Biochemist: The target is cytochrome b-c1 complex subunit 6 from flowering plants (Mesangiospermae): MADEEPVDQKRYLEESCKPKCVKPLLEYQACIKRIHGDDSGQKHCTGQYFDYWFCVDKCVAPKLFTKLK

The starting design is a 90-residue minibinder: PSKLERYIAKLMGSLDALLVAAEVAMAKVWKEQMKKGEPLDPKLLKAYNEIFGEDSELSDEEKAKLIVKVLESNEEFSEAFIEFVDEMFQ

Structure prediction before any mutation:
């Protein structure tokens, strides 16, 4: 029962796709460094964070959509 | 039926696909808002947290209903959703 998480196709595919998205991850990390020490609360890296997940999801989506065909 | 309605119907057979497409579309909308210096849409942010947040208590069916509701009420989100699904079905 503890192993039923592998049947979660979305999560499994996400882990397989993460290595393909190093470039947006580096851009996110660069953004974090750029705003490091800024405590105004107005600077953030939300866009870069979602760029990373956008990359992961674009890798995941075709594999999920193939099952719909 | 509209293109949006056809795609919703197709993806209701695979909630994982619906969820991924919704997340991509939300991220795209927010990226555009941030480029323009606009505030993030608070209703869309609330929906994101309810669907994808670590603390989400919604069932897959409840998540799907919320996604459809937001697609029907948010033109930017629905346009981004349609564009992404178009690409996937090519």
């Amino acid at each position: 029962m503890a192993d039923e998480e592998p049947v979660d196709q979305k999560r499994y595919l996400e882990e397989s796709c993460k290595p393909k998205c190093v470039k947006p991850l580096l851009e996110y990390q660069a953004c974090i460094k750029r705003i490091h020490g800024d405590d105004s609360g107005q600077k953030h890296c939300t866009g870069q964070y979602f760029d990373y997940w956008f990359c992961v999801d674009k890798c995941v989506a075709p594999k999920l959509f193939t099952k719909l065909k | 039926p509209s293109k949006l309605e056809r795609y919703i119907a197709k993806l209701m057979g695979s909630l994982d696909a619906l969820l991924v497409a919704a997340e991509v579309a939300m991220a795209k909308v927010w990226k555009e808002q941030m480029k323009k210096g606009e505030p993030l849409d608070p209703k869309l942010l609330k929906a994101y947290n309810e669907i994808f947040g670590e603390d989400s208590e919604l069932s897959d069916e409840e998540k799907a209903k919320l996604i459809v509701k937001v697609l029907e009420s948010n033109e930017e989100f629905s346009e981004a959703f349609i564009e992404f699904v178009d690409e996937m079905f090519q």

How does it sit on the target?

Structural biologist: All the structures and binding effects here are computed, not measured. The binder's helix 2 runs along a mostly helical surface, with Ala17 against target Phe65, Val20 and Val24 by target Asp57, and Ala27 and Trp30 on target Phe50. Binder helices 1 and 5 gather around target Phe65 and Leu68.

Biochemist: The first round pairs V20Y with Q90Y. Val20 rests against target Lys10, Asp57, Ala61 and Leu64, while the terminal Gln90 grazes target Lys69. Should I expect a boost in binding?

Structural biologist: No, expect a steep decline, with no reliable bound arrangement. Tyrosine may be too large for the valine's enclosed site, though the two mutations aren't tested separately.

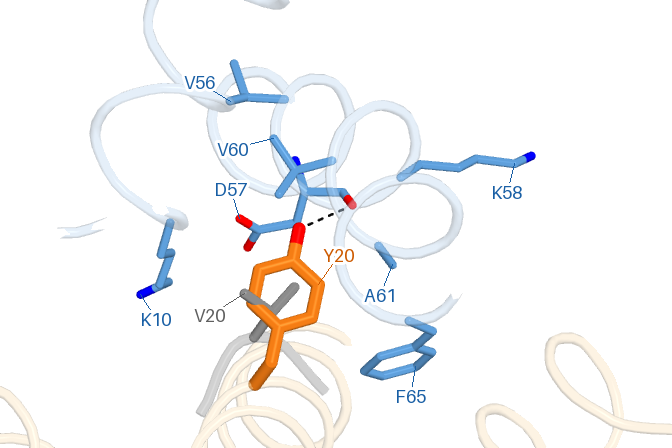
V20Y, with the old side chain in gray, the new one in orange, and target residues including Lys10, Asp57 and Ala61 in blue. Throughout, dashed lines are the polar contacts of just the one model drawn; the discussion ignores those that don't recur across predictions.

Biochemist: Ala27, on helix 2, touches target Phe50. Is the A27Y variant predicted to bind more weakly than the baseline, or more strongly?

Structural biologist: More strongly, by the prediction. Tyr27 reaches target Phe50, Trp53 and Phe54, and binder Met34 and Leu40 also meet Phe50. The ring probably covers aromatic surface that alanine leaves bare. A27Y joins the baseline.

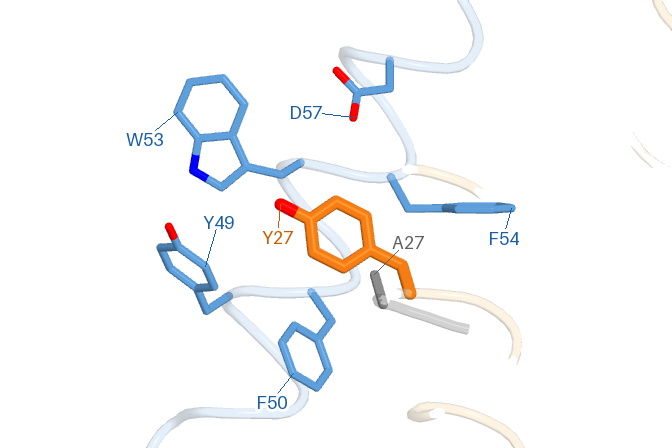
A27Y beside target Phe50, Trp53 and Phe54.

Biochemist: Val85, on helix 5, sits against target Phe65. Is V85L an improvement?

Structural biologist: No, a predicted regression. Leucine keeps that contact and binder Phe84 joins it, but binder Leu11, Ser14 and Val20 lose target Phe65, Leu68 and Asp57, respectively. The longer side chain may nudge its neighbors out of place.

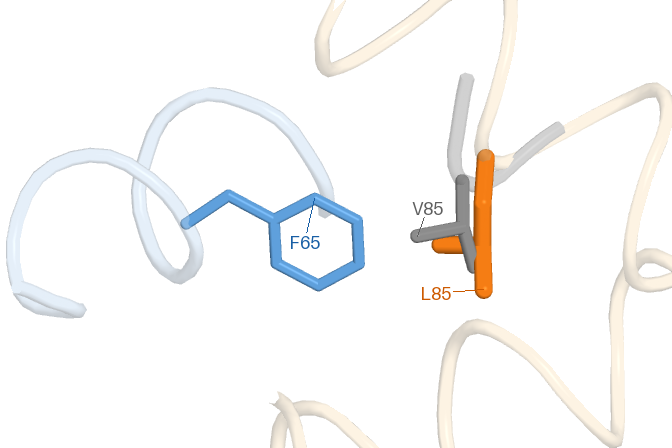
V85L next to target Phe65.

Biochemist: Lys31, on helix 2, leans on target Phe50 and forms a salt bridge with target Asp51. Would K31L be a gain or a loss?

Structural biologist: Neither, by the prediction. Leucine gives up the bridge but still touches Phe50, so hydrophobic contact may make up the difference. The baseline keeps Lys31.

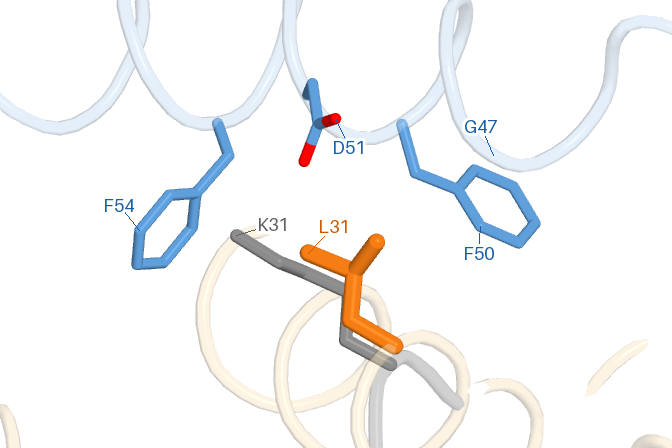
K31L with target Phe50, Asp51 and Phe54.

Biochemist: Met88, on helix 5, covers target Ala61, Pro62 and Phe65. Would M88Q hurt how the binder sticks?

Structural biologist: No, likely no real effect. Of those partners glutamine keeps only Phe65, but it adds a backbone hydrogen bond to target Lys69, which may offset the lost packing. Met88 stays.

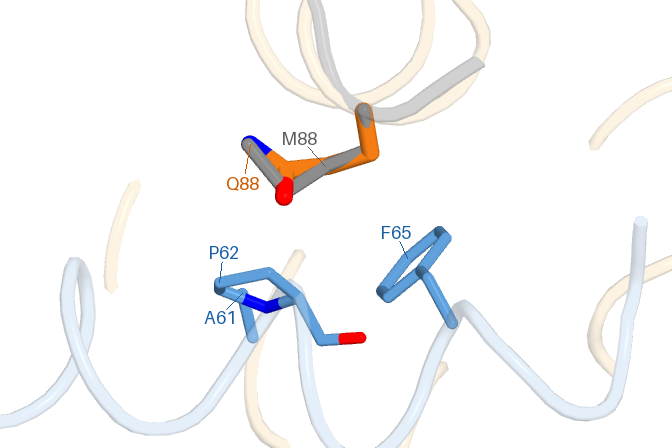
M88Q near target Ala61, Pro62 and Phe65.

Biochemist: Asp16, on helix 2, contacts target Lys10 and Leu64 and hydrogen-bonds to that lysine's backbone, but lies near another negative charge, target Asp8. Is D16Y likely to be harmful?

Structural biologist: Yes, likely harmful. Tyrosine keeps those contacts, removes the charge pairing and adds target Gln9 and Leu13, while binder Val20 loses target Lys10. Perhaps the ring makes its contacts at that neighbor's expense.

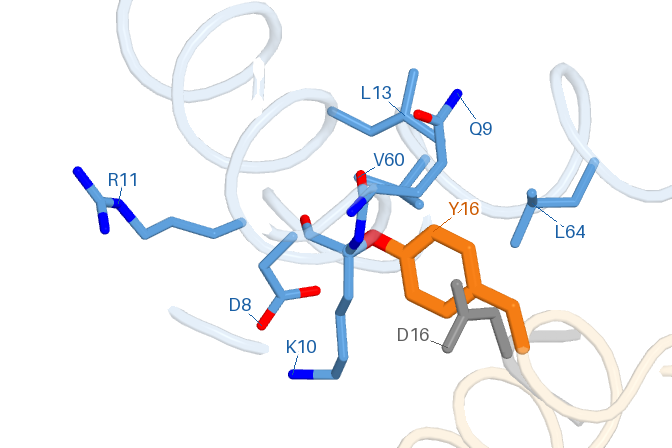
D16Y among target Asp8, Gln9, Lys10, Leu13 and Leu64.

Biochemist: On helix 2, Val24 meets target Phe54 and Asp57, and Trp30 meets target Phe50. Should I expect V24R with W30E to boost binding?

Structural biologist: No, expect a large drop; the binder can't be placed with confidence. Both mutations put charges against aromatic surface, where shedding water is probably costly. Either or both could be responsible.

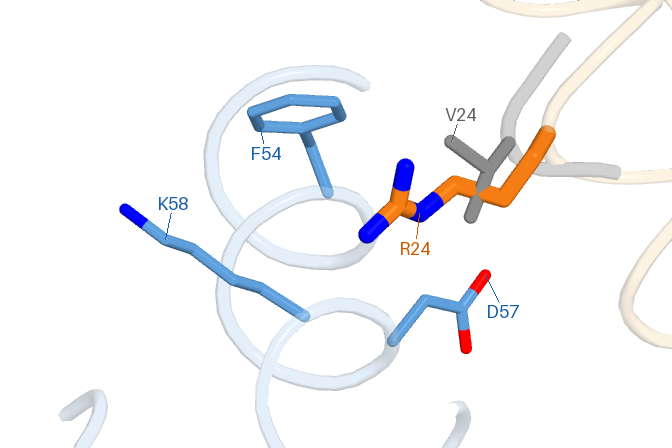
V24R with target Phe54, Asp57 and Lys58.

Biochemist: Tyr27 spans target Phe50, Trp53 and Phe54, and Met34, farther along helix 2, touches target Thr46, Gly47 and Phe50. Is Y27R with M34A expected to bind more weakly or more strongly?

Structural biologist: Far more weakly, most likely, and no convincing complex emerges. Trading a ring for a charge while shortening the methionine plausibly strips the hydrophobic cover around Phe50, though I can't divide the blame.

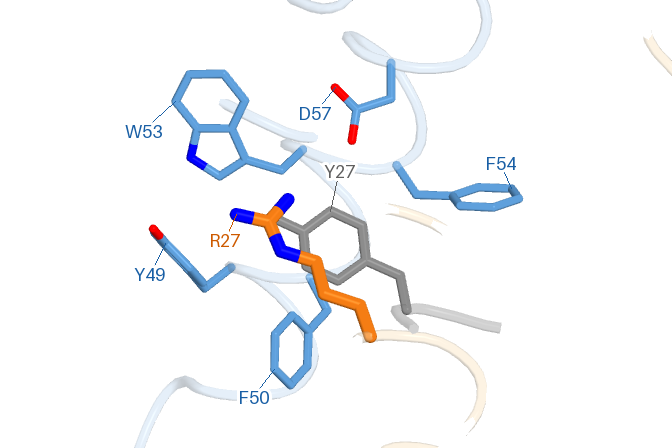
Y27R beside target Phe50, Trp53, Phe54 and Asp57.

Biochemist: This round combines A17L with Y27A. Ala17, on helix 2, touches target Phe65, and Tyr27 lies on that same aromatic patch. Does the pair improve predicted binding?

Structural biologist: No, it's a large predicted regression, with no dependable placement. Alanine presumably surrenders the tyrosine's gain. Since the starting design docks with Ala27, I suspect Leu17 also crowds Phe65, but it isn't tested alone.

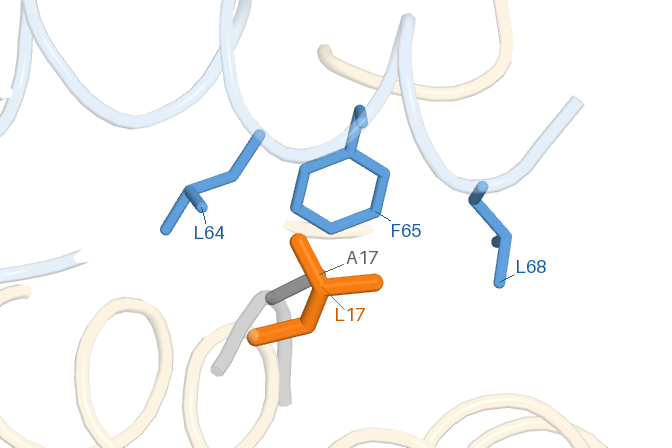
A17L near target Leu64, Phe65 and Leu68.

Biochemist: Trp30 rests on target Phe50. Would W30F be a gain or a loss?

Structural biologist: A predicted gain. Phenylalanine holds that contact, Tyr48 of binder helix 3 returns to Phe50, and binder Glu23 is no longer close to the like-charged target Glu14. The smaller ring may let the surfaces settle together better. The baseline now carries A27Y and W30F.

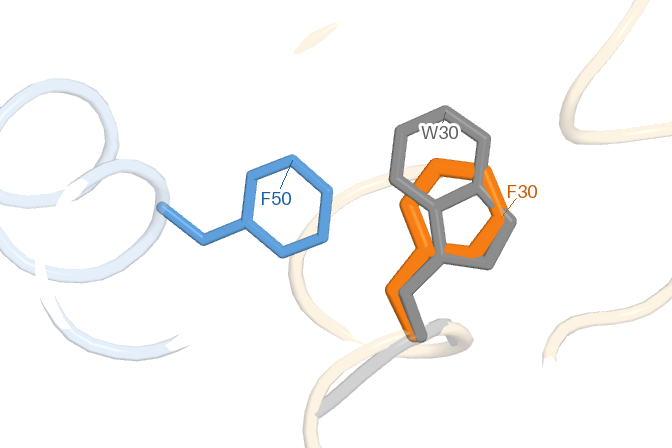
W30F against target Phe50.

Biochemist: Glu23, on helix 2, presses against target Asp57 although both are negative. Would E23K hurt binding?

Structural biologist: Yes, it's predicted to hurt badly. Lysine does form a salt bridge with Asp57, while binder Leu40 loses target Phe50. Those contacts don't explain so large a decline.

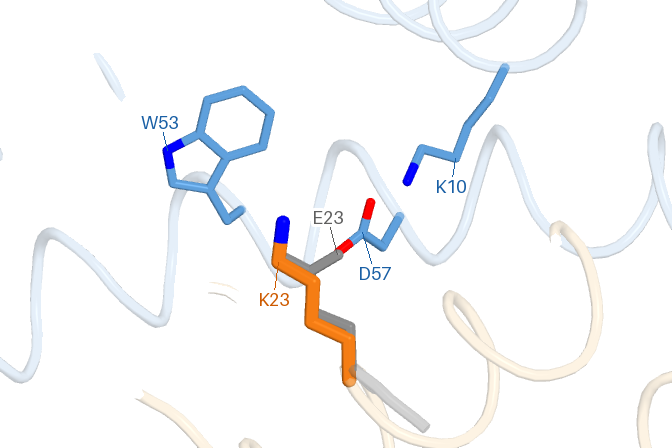
E23K with target Lys10, Trp53 and Asp57.

Biochemist: In this baseline, Lys31's only contact is its salt bridge to target Asp51. Is K31S likely to be harmful?

Structural biologist: Yes, likely very harmful. Serine makes no lasting contact, probably being too short to replace the bridge with anything. Binder Leu40 also leaves target Phe50, and binder Glu23 loses its packing against target Asp57 and sits near target Glu14 again.

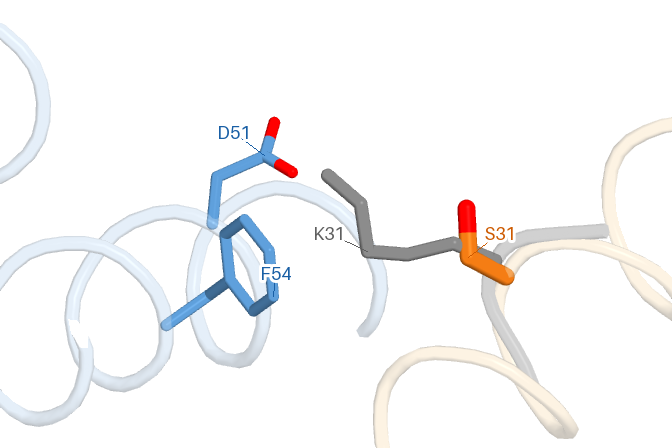
K31S near target Asp51 and Phe54.

Biochemist: Met34 now lies against target Gly47 and Phe50. Should I expect a boost from M34Q?

Structural biologist: No, expect a sharp decline. Glutamine only skims target His44, Thr46, Gly47 and Phe50, and binder Tyr48 loses Phe50. Its length resembles methionine's, so the polar amide is the likely mismatch.

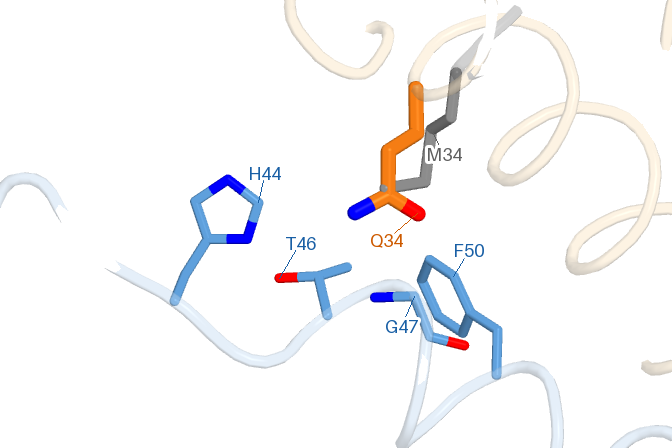
M34Q among target His44, Thr46, Gly47 and Phe50.

Biochemist: Lys28, on helix 2, touches target Phe54, and Phe89, on helix 5, touches target Phe65 and Leu68. Is K28W with F89L predicted to bind more weakly or more strongly?

Structural biologist: Probably neither; the variant is expected to roughly match the baseline, which stands. Trp28 finds no stable partner, while Leu89 keeps both contacts. Binder Lys10 gains packing and a hydrogen bond at target Leu68, and binder Gln90 gains a backbone hydrogen bond to target Lys69. Gains and losses may cancel.

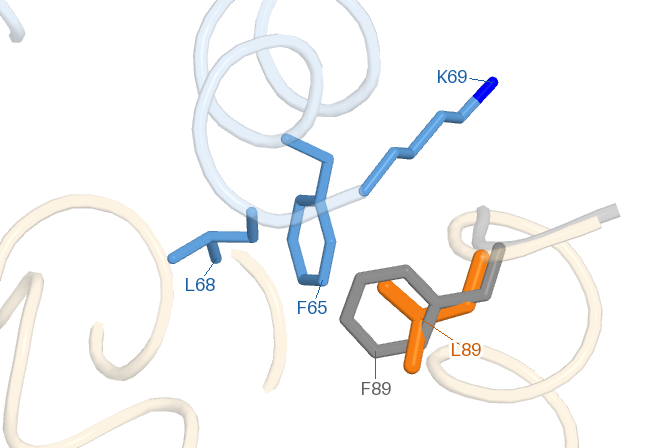
F89L beside target Phe65, Leu68 and Lys69.

Biochemist: Met88 still covers target Ala61, Pro62 and Phe65. Does M88I represent an improvement?

Structural biologist: No, a regression is expected. Isoleucine touches the same residues, so the contacts offer no explanation. Since unbranched glutamine is tolerated, branching near the backbone may fit poorly here.

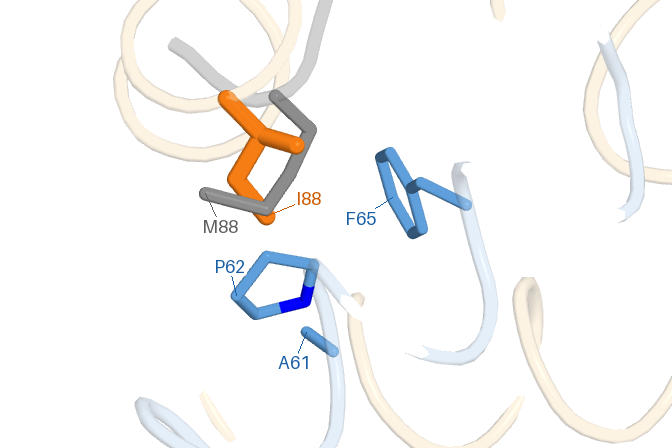
M88I with target Ala61, Pro62 and Phe65.

Biochemist: Tyr27 contacts target Phe50, Trp53 and Phe54, and Phe89 contacts target Phe65 and Leu68. Would Y27I with F89L be a gain or a loss?

Structural biologist: A computed gain, and both mutations enter the baseline. Ile27 reaches the same aromatics, though binder Met34 and Leu40 leave Phe50. Leu89 keeps only Phe65, while binder Lys10 settles against target Leu68 and hydrogen-bonds to its backbone. Smaller hydrophobic side chains may seat the binder more snugly, but neither mutation can take the credit alone.

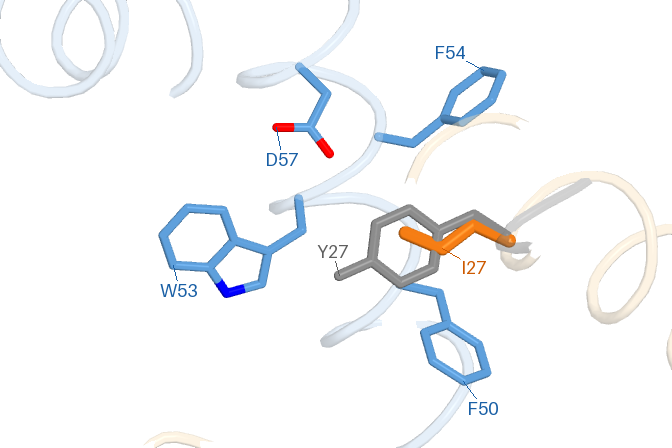
Y27I facing target Phe50, Trp53 and Phe54.

Biochemist: Lys31 still pairs with target Asp51. Would K31I hurt how the binder sticks?

Structural biologist: Yes, it's predicted to hurt. Isoleucine has no consistent contact. Binder Met88 gains a backbone hydrogen bond to target Lys69, but binder Ser14 and Glu23 lose their packing against target Leu68 and Asp57, respectively. Unlike the earlier leucine, isoleucine seems to lose the bridge without compensation from target Phe50.

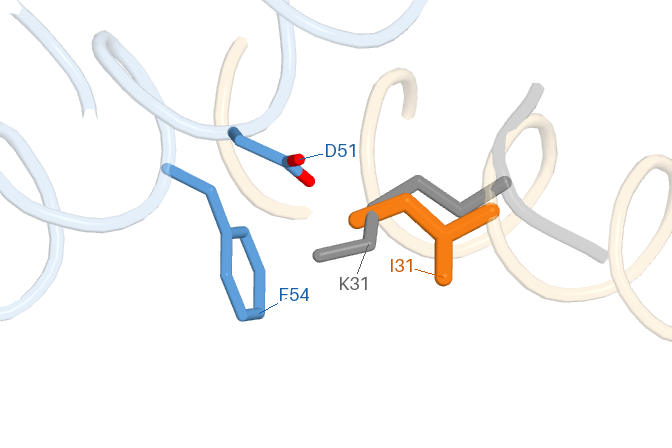
K31I beside target Asp51 and Phe54.

Biochemist: Which design comes out best overall?

Structural biologist: The one carrying A27I, W30F and F89L relative to the start. It is predicted to bind far better than the starting design, and its interface is modelled with confidence: PSKLERYIAKLMGSLDALLVAAEVAMIKVFKEQMKKGEPLDPKLLKAYNEIFGEDSELSDEEKAKLIVKVLESNEEFSEAFIEFVDEMLQ

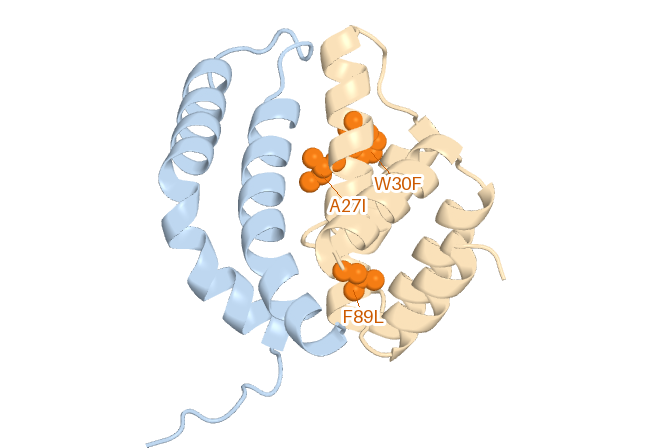
The whole final complex, with the target in pale blue, the binder in pale orange, and the side chains changed by A27I, W30F and F89L as orange spheres.

Biochemist: So what does this target want from a binder?

Structural biologist: The predictions favor well-fitted hydrophobic cover on two patches. Around target Phe50, Trp53 and Phe54, they favor isoleucine or tyrosine over alanine at binder position 27, phenylalanine over tryptophan at 30, and methionine over glutamine at 34, with support from binder Tyr48. Around target Phe65, they favor valine over leucine at binder position 85 and unbranched methionine or glutamine at 88, and they accept leucine at 89. The best design also keeps small, nonpolar Ala17, Val20 and Val24, though the evidence against bulk or charge there comes only from paired mutations.

Among the binder's polar residues, the predictions favor keeping Asp16, Glu23 and the Lys31 bridge to target Asp51. Leucine is the only tolerated replacement tried at 31, in a design where it reaches target Phe50. They argue against putting charges on the aromatic patch, and against assuming that extra contacts or a new salt bridge must help, since tyrosine at 16 and lysine at 23 supply those and both lower predicted binding.